The binder, a nanobody, covers a patch of beta sheet on a DUF1508 domain-containing protein from Micromonosporaceae. Aromatic side chains fill much of this surface, with polar and charged residues among them. Structures and outcomes alike are computed, so every gain or loss in binding is a prediction and not a measurement.

Target sequence: MEQRKHWWNGKWGRAARKDVYLRVSGDQWYVEQRAGGAEGVSHFFEYSSEEDALNTVRMLLAAPGDWRELSVRPPSR

Starting nanobody: EVQLLESGGGEVQPGGSLRLSCAASGFSVSSAPMSWYRQAPGKQREWVSLILNKGGPFYAESVKGRFTISRDNAKNTLYLQMSSLRAEDTAVYYCVRHRSKFVLTDGNTLDYWGQGTLVTVKP

Here is the predicted structure of the unmutated complex.
């Protein structure tokens, strides 16, 4: 599983923080929306194409917030 | 009839390992998303790990790098391999099935639960 992109709505705390993750493994694409940070509740989506996954990402990023893309950490050597 | 039967719980020292098993009947473990949840004394149930129809896995942040979810389609069994166990991992662990391909980790997509298996990490 490779994390390709990560977005954050610029807000803090369990009530306001949202994160969106785009990931791939083989030919399957995954979107995770997480509400409430590391201990939060997630909604997982599974797609067979990048285009469908990116359409879901665009829908999620249309929500209110100062959305910004965060760095994806490279795998450790 | 759908049934989920957990086993493999017990007492373990900090830093130890356990493997939990969930024998499924009435459906194939590859035909639905499946999760592990846990409930510690005095706390609400929390999501631990998920495996989707075609892939995953996904983990709660508190268990990433220590727990591994997997399934064996020939034995129709879901597993949770736990390592580097800590006192905060003490809980009843539940095997669950999700009713849809989309998963919410707050429990709103669940249709079947197992009976639970107790894991105790001693001081």
């Amino acid at each position: 599983m490779e994390q390709r992109k990560h977005w954050w709505n610029g807000k803090w705390g369990r009530a306001a923080r949202k994160d969106v993750y785009l990931r791939v493994s083989g030919d399957q694409w995954y979107v995770e929306q997480r509400a409430g940070g590391a201990e939060g509740v997630s909604h997982f989506f599974e797609y067979s194409s990048e285009e469908d996954a990116l359409n879901t990402v665009r829908m999620l990023l249309a929500a209110p917030g100062d959305w910004r893309e965060l760095s994806v950490r490279p795998p450790s050597r | 009839e759908v049934q989920l039967l957990e086993s493999g719980g017990g007492e373990v020292q900090p830093g130890g390992s356990l493997r939990l098993s969930c024998a499924a009947s009435g459906f194939s473990v590859s035909s639905a998303p499946m999760s592990w949840y846990r409930q510690a004394p005095g706390k609400q149930r929390e999501w631990v790990s998920l495996i989707l129809n075609k892939g995953g896995p996904f983990y709660a942040e508190s268990v990433k790098g220590r727990f591994t979810i997997s399934r064996d389609n020939a034995k129709n069994t879901l597993y949770l391999q736990m390592s580097s166990l800590r006192a905060e991992d003490t809980a009843v662990y539940y095997c669950v099935r999700h009713r849809s391909k989309f998963v919410l980790t707050d429990g709103n997509t669940l249709d079947y639960w197992g009976q639970g298996t107790l894991v105790t990490v001693k001081p």

The binder's CDR3 pairs backbone to backbone with the target strand carrying Ser42 and Phe44, while CDR2 lies against target Tyr30, Phe44 and Glu46. Each mutant changes the template, meaning the best nanobody so far, and is compared with it.

## Mutant 1

Phe58 to Ile with Val103 to Ala ranks far lower. In the template, Phe58 rests against target Met1, Tyr30 and Phe44, and Val103 shares a backbone hydrogen bond with that same Phe44. The mutant cannot be placed reliably, and neither change can be singled out.

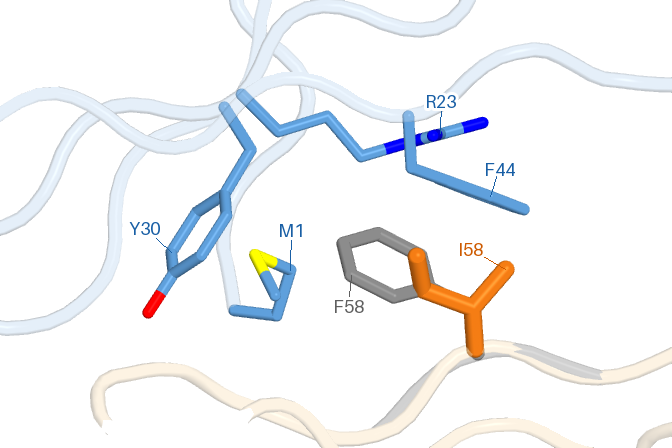
Phe58 to Ile on the template's pose, with the old side chain gray, the new one orange, and target Met1, Arg23, Tyr30 and Phe44 blue. The close-ups each come from a single predicted structure, whose polar contacts are dashed; only those that persist from model to model count as bonds in the text.

## Mutant 2

Ser28 to Thr and Thr105 to Leu are together expected to hurt badly. Ser28, in CDR1, has no lasting contact, whereas Thr105 hydrogen-bonds to target Ser42 and touches Phe44. Leucine's lack of a hydroxyl is a plausible cause, though the new contacts are uncertain.

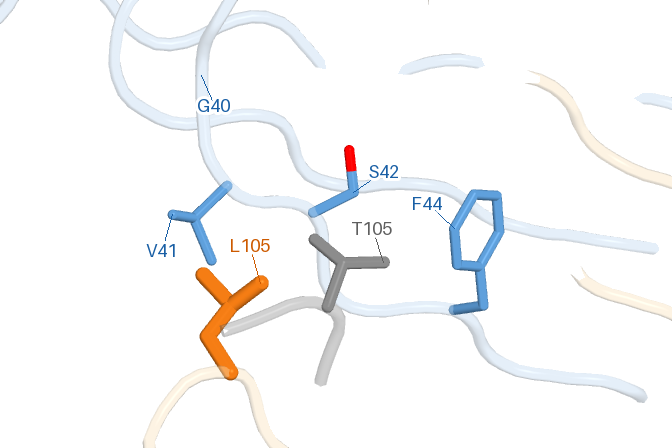
Thr105 to Leu, overlaid beside target Val41, Ser42 and Phe44.

## Mutant 3

On its own, Val103 to Met ranks much lower. Methionine could make the same backbone bond to target Phe44, so that contact does not explain the drop. Perhaps beta-branched valine holds CDR3 extended, but there is no dependable mutant structure to check.

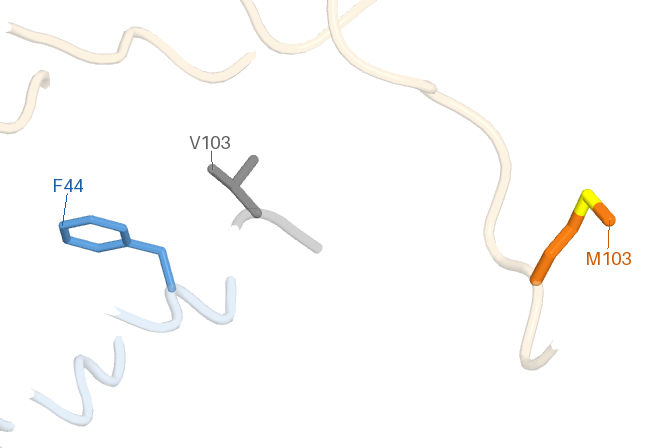
Val103 to Met, overlaid beside target Phe44.

## Mutant 4

Gly56 to Arg plus Thr105 to Arg is expected to hurt greatly. The original residues hydrogen-bond to target Tyr30 and Ser42, respectively. Long, charged side chains may crowd either site, although their placement is unresolved.

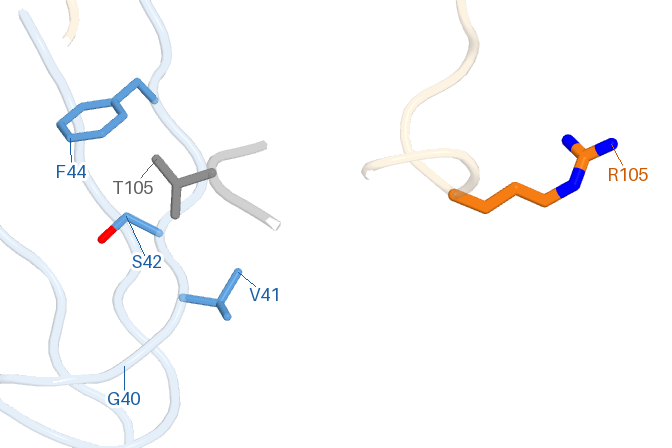
Thr105 to Arg, overlaid near target Val41, Ser42 and Phe44.

## Mutant 5

With Phe102 to Tyr and Thr105 to Val, the design ranks far lower and has no clear binding position. Tyrosine adds a hydroxyl to the ring that meets target Phe45. Valine keeps threonine's shape but removes the hydroxyl beside target Ser42. Either shift in polarity could be responsible.

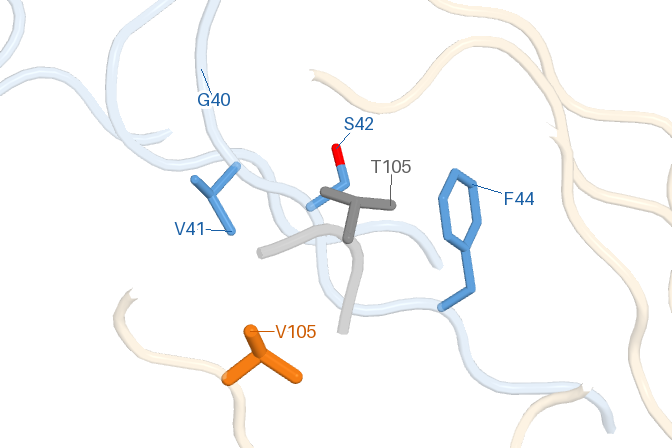
Thr105 to Val on the template's pose, with target Val41, Ser42 and Phe44.

## Mutant 6

Val29 to Ile leaves the ranking about level and is not kept. Neither side chain steadily engages the target from this CDR1 position, which may be why an extra carbon matters little.

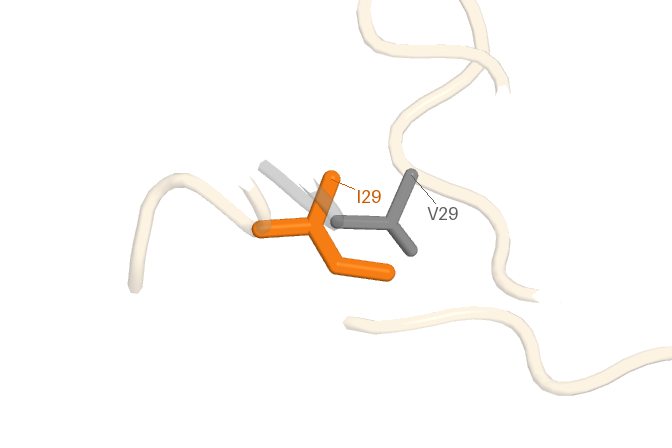
Val29 to Ile, with no target residue near enough to draw.

## Mutant 7

Combining Val103 to Tyr with Asp106 to Val is expected to hurt severely. The template residues meet target Phe44 and Val41, respectively, but their replacements cannot be located with confidence. Losing valine at 103 may be enough, as in mutant 3.

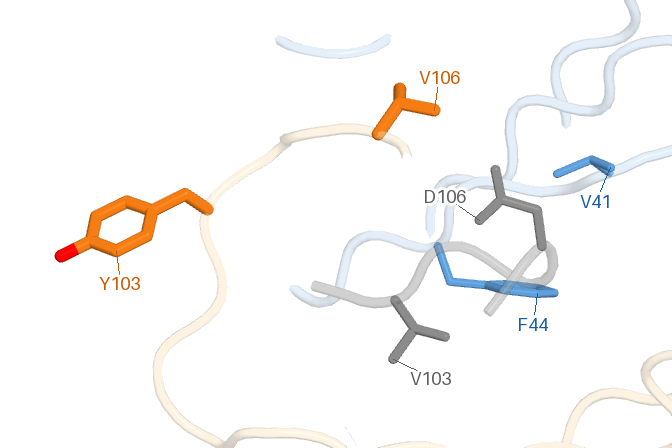
Val103 to Tyr and Asp106 to Val, overlaid beside target Val41 and Phe44.

## Mutant 8

Leu50 to Met with Asp106 to Val ranks far below the template. Leu50 normally leans on target Phe44, and Asp106 on target Val41. Flexible methionine may fit less snugly, or the loop may need its aspartate; the model is too uncertain to tell.

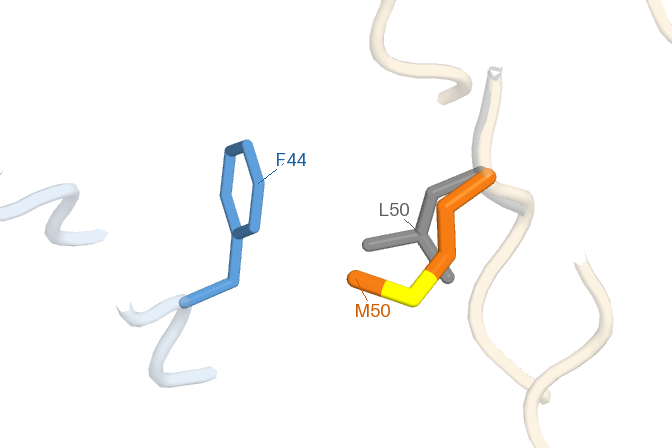
Leu50 to Met, overlaid next to target Phe44.

## Mutant 9

Leu52 to Val and Val103 to Ala give a much lower rank and no trustworthy complex. Valine may fall short of target Tyr30 and Glu46, which Leu52 reaches, while alanine at 103 favors a strand less than valine does.

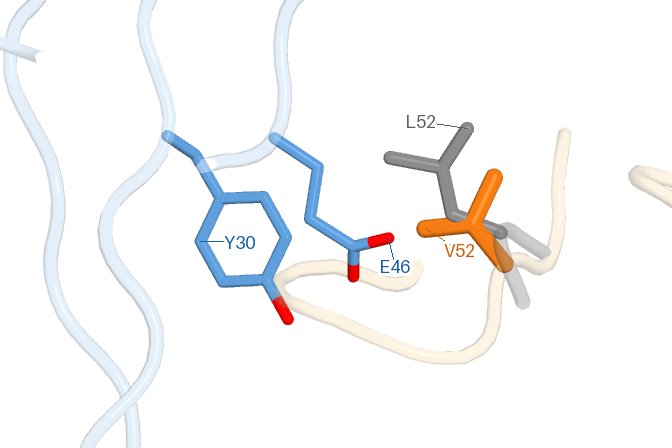
Leu52 to Val on the template's pose, with target Tyr30 and Glu46.

## Mutant 10

Asn53 to His paired with Phe58 to Val is expected to hurt substantially. Asn53 only grazes target Glu46, so losing Phe58's ring against target Met1, Tyr30 and Phe44 seems the likelier cause. The new contacts remain undetermined.

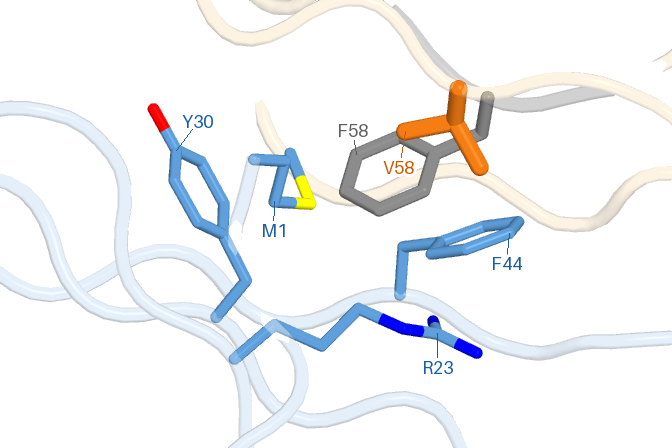
Phe58 to Val, with target Met1, Arg23, Tyr30 and Phe44.

## Mutant 11

A mutant carrying Val103 to Tyr and Thr105 to Ile ranks far lower. Both residues that pair with the target backbone, at Phe44 and Ser42, are replaced. The pairing may be disturbed, but no reliable arrangement emerges to show it.

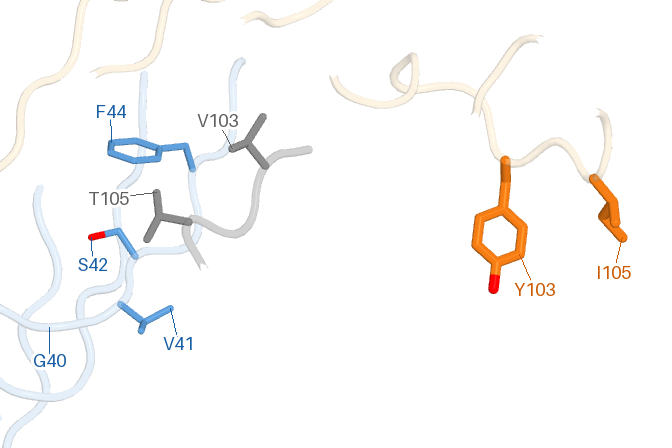
Val103 to Tyr and Thr105 to Ile, overlaid along target Val41, Ser42 and Phe44.

## Mutant 12

Leu104 to Ser is expected to help greatly, and this mutant becomes the template. Serine touches target His43 as leucine did, and neighboring binder Val103 now also packs against target Phe44. A small polar side chain may suit the histidine better and let the strands settle together.

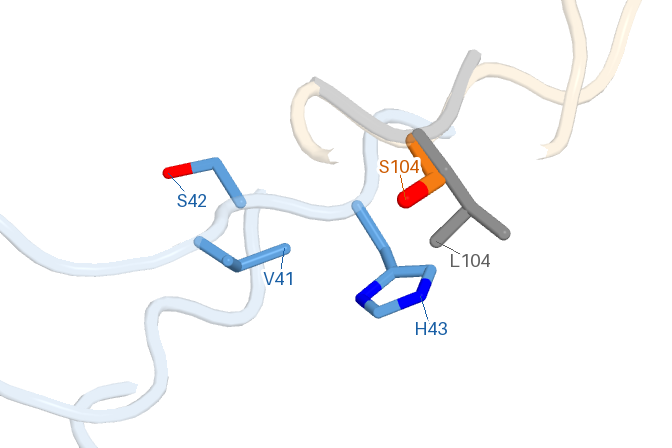
Leu104 to Ser, with target Val41, Ser42 and His43.

## Mutant 13

Leu50 to Arg with Phe58 to Leu ranks far below the new template. Both original residues cover target Phe44. A charge beside that ring and the loss of an aromatic partner could each be costly, though the mutant's position is in doubt.

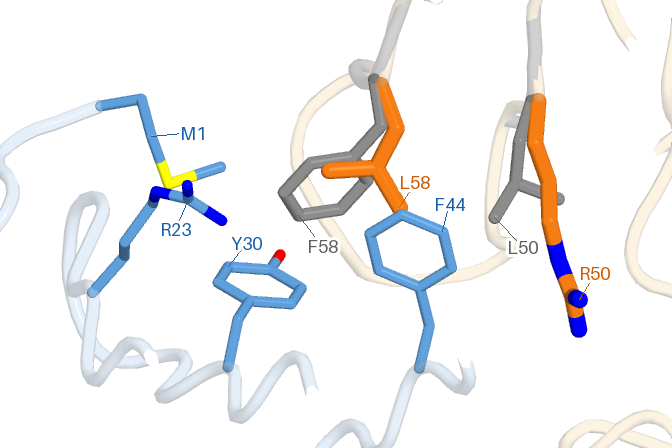
Phe58 to Leu and Leu50 to Arg, overlaid near target Met1, Arg23, Tyr30 and Phe44.

## Mutant 14

Leu52 to Phe with Gly107 to Pro ranks higher, and both changes are carried forward. Phe52 keeps target Tyr30 and Glu46 and also reaches Phe44. Binder Phe102 gains target His43, but Lys54 and Gly55 lose their backbone hydrogen bonds to target Glu46, and Val103 loses its recent packing. Position 107 has no steady contact before or after. Broader aromatic packing or a stiffer CDR3 could explain the gain.

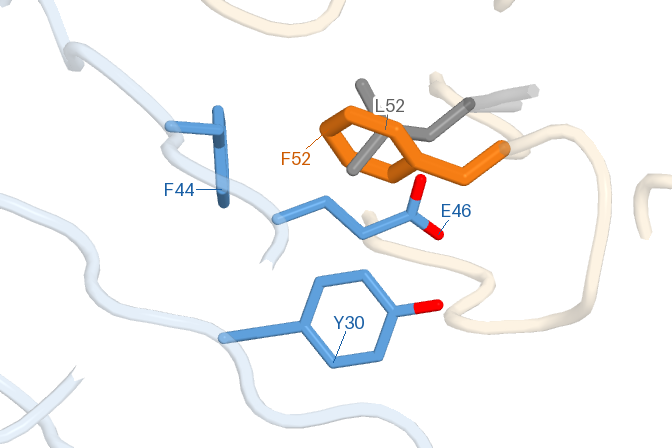
Leu52 to Phe, with target Tyr30, Phe44 and Glu46.

## Mutant 15

Together, Gly56 to Asn and Phe102 to Pro are expected to help, so both join the template. Gly56 by now only brushes the surface, whereas Asn56 lies against target Met1 and Tyr30 and hydrogen-bonds to Ser25 and Tyr30. Pro102 retains the contacts with target His43 and Phe45. The amide's new bonds are a likely contributor, but are not tested alone.

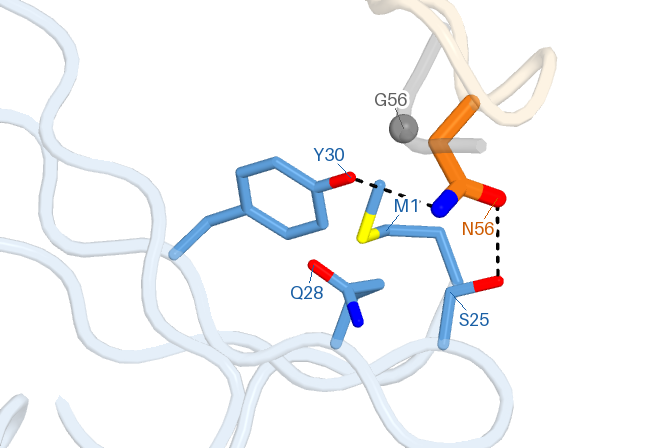
Gly56 to Asn, with target Met1, Ser25, Gln28 and Tyr30.

## Mutant 16

Leu50 to Val plus Lys54 to Arg ranks about the same, and the template stands. Valine nearly loses touch with target Phe44, while arginine preserves lysine's salt bridge to target Asp27 and its contact with Gln28. A smaller hydrophobic residue at 50 appears tolerable in this pairing.

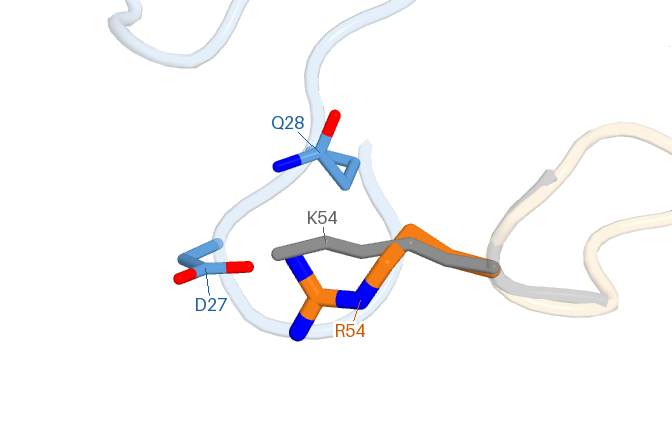
Lys54 to Arg, with target Asp27 and Gln28.

## Mutant 17

Pro102 to Phe with Thr105 to Pro is expected to hurt heavily. Position 102 still meets target His43 and Phe45. Pro105 touches target Val41, Ser42 and His43, but has neither a backbone NH nor a hydroxyl, and the hydrogen bonds to Ser42 disappear. That is probably the main cost, although binder Phe58 also loses target Arg23, and binder Asp106 loses target Val41.

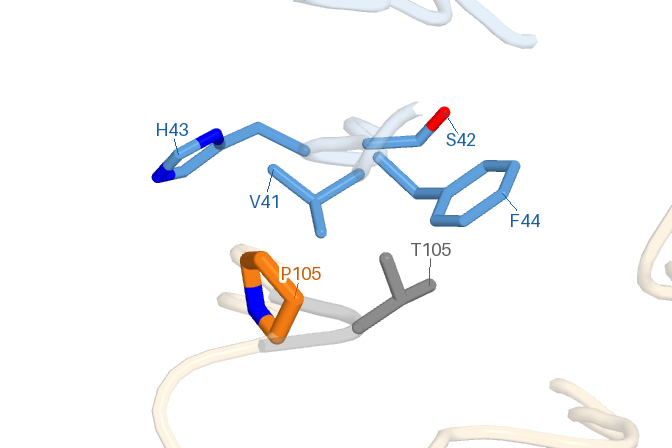
Thr105 to Pro, with target Val41, Ser42, His43 and Phe44.

## The resulting design

Mutant 15 is the best overall and ranks far higher than the start. It carries Leu52 to Phe, Gly56 to Asn, Phe102 to Pro, Leu104 to Ser and Gly107 to Pro, and its interface is predicted with confidence.

Final nanobody: EVQLLESGGGEVQPGGSLRLSCAASGFSVSSAPMSWYRQAPGKQREWVSLIFNKGNPFYAESVKGRFTISRDNAKNTLYLQMSSLRAEDTAVYYCVRHRSKPVSTDPNTLDYWGQGTLVTVKP

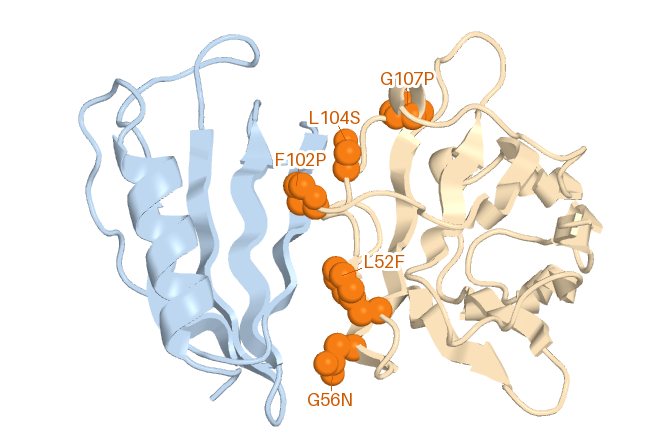
The final complex, with the target pale blue, the binder pale orange and the changed side chains as orange spheres.

## What this target wants

The predictions favor a CDR3 that pairs with the target strand, using Val103 opposite target Phe44 and Thr105, with its backbone NH and hydroxyl, opposite target Ser42. Between them, small polar serine at 104 is strongly preferred to leucine. Proline is accommodated at binder positions 102 and 107.

In CDR2, they favor aromatic rings at 52 and 58 over target Tyr30 and Phe44, a hydrogen-bonding amide at 56, and a positive charge at 54 near target Asp27. Binder Trp47 and Leu50 add hydrophobic cover for target Phe44, and framework Glu61 forms a salt bridge with target Arg34.

The predictions argue against replacing Val103 or Thr105, shrinking Phe58, and placing methionine or arginine at 50 or valine at 106. Among the interface positions, only 103 and 104 are changed alone, so the other preferences are inferred from paired changes and modelled contacts.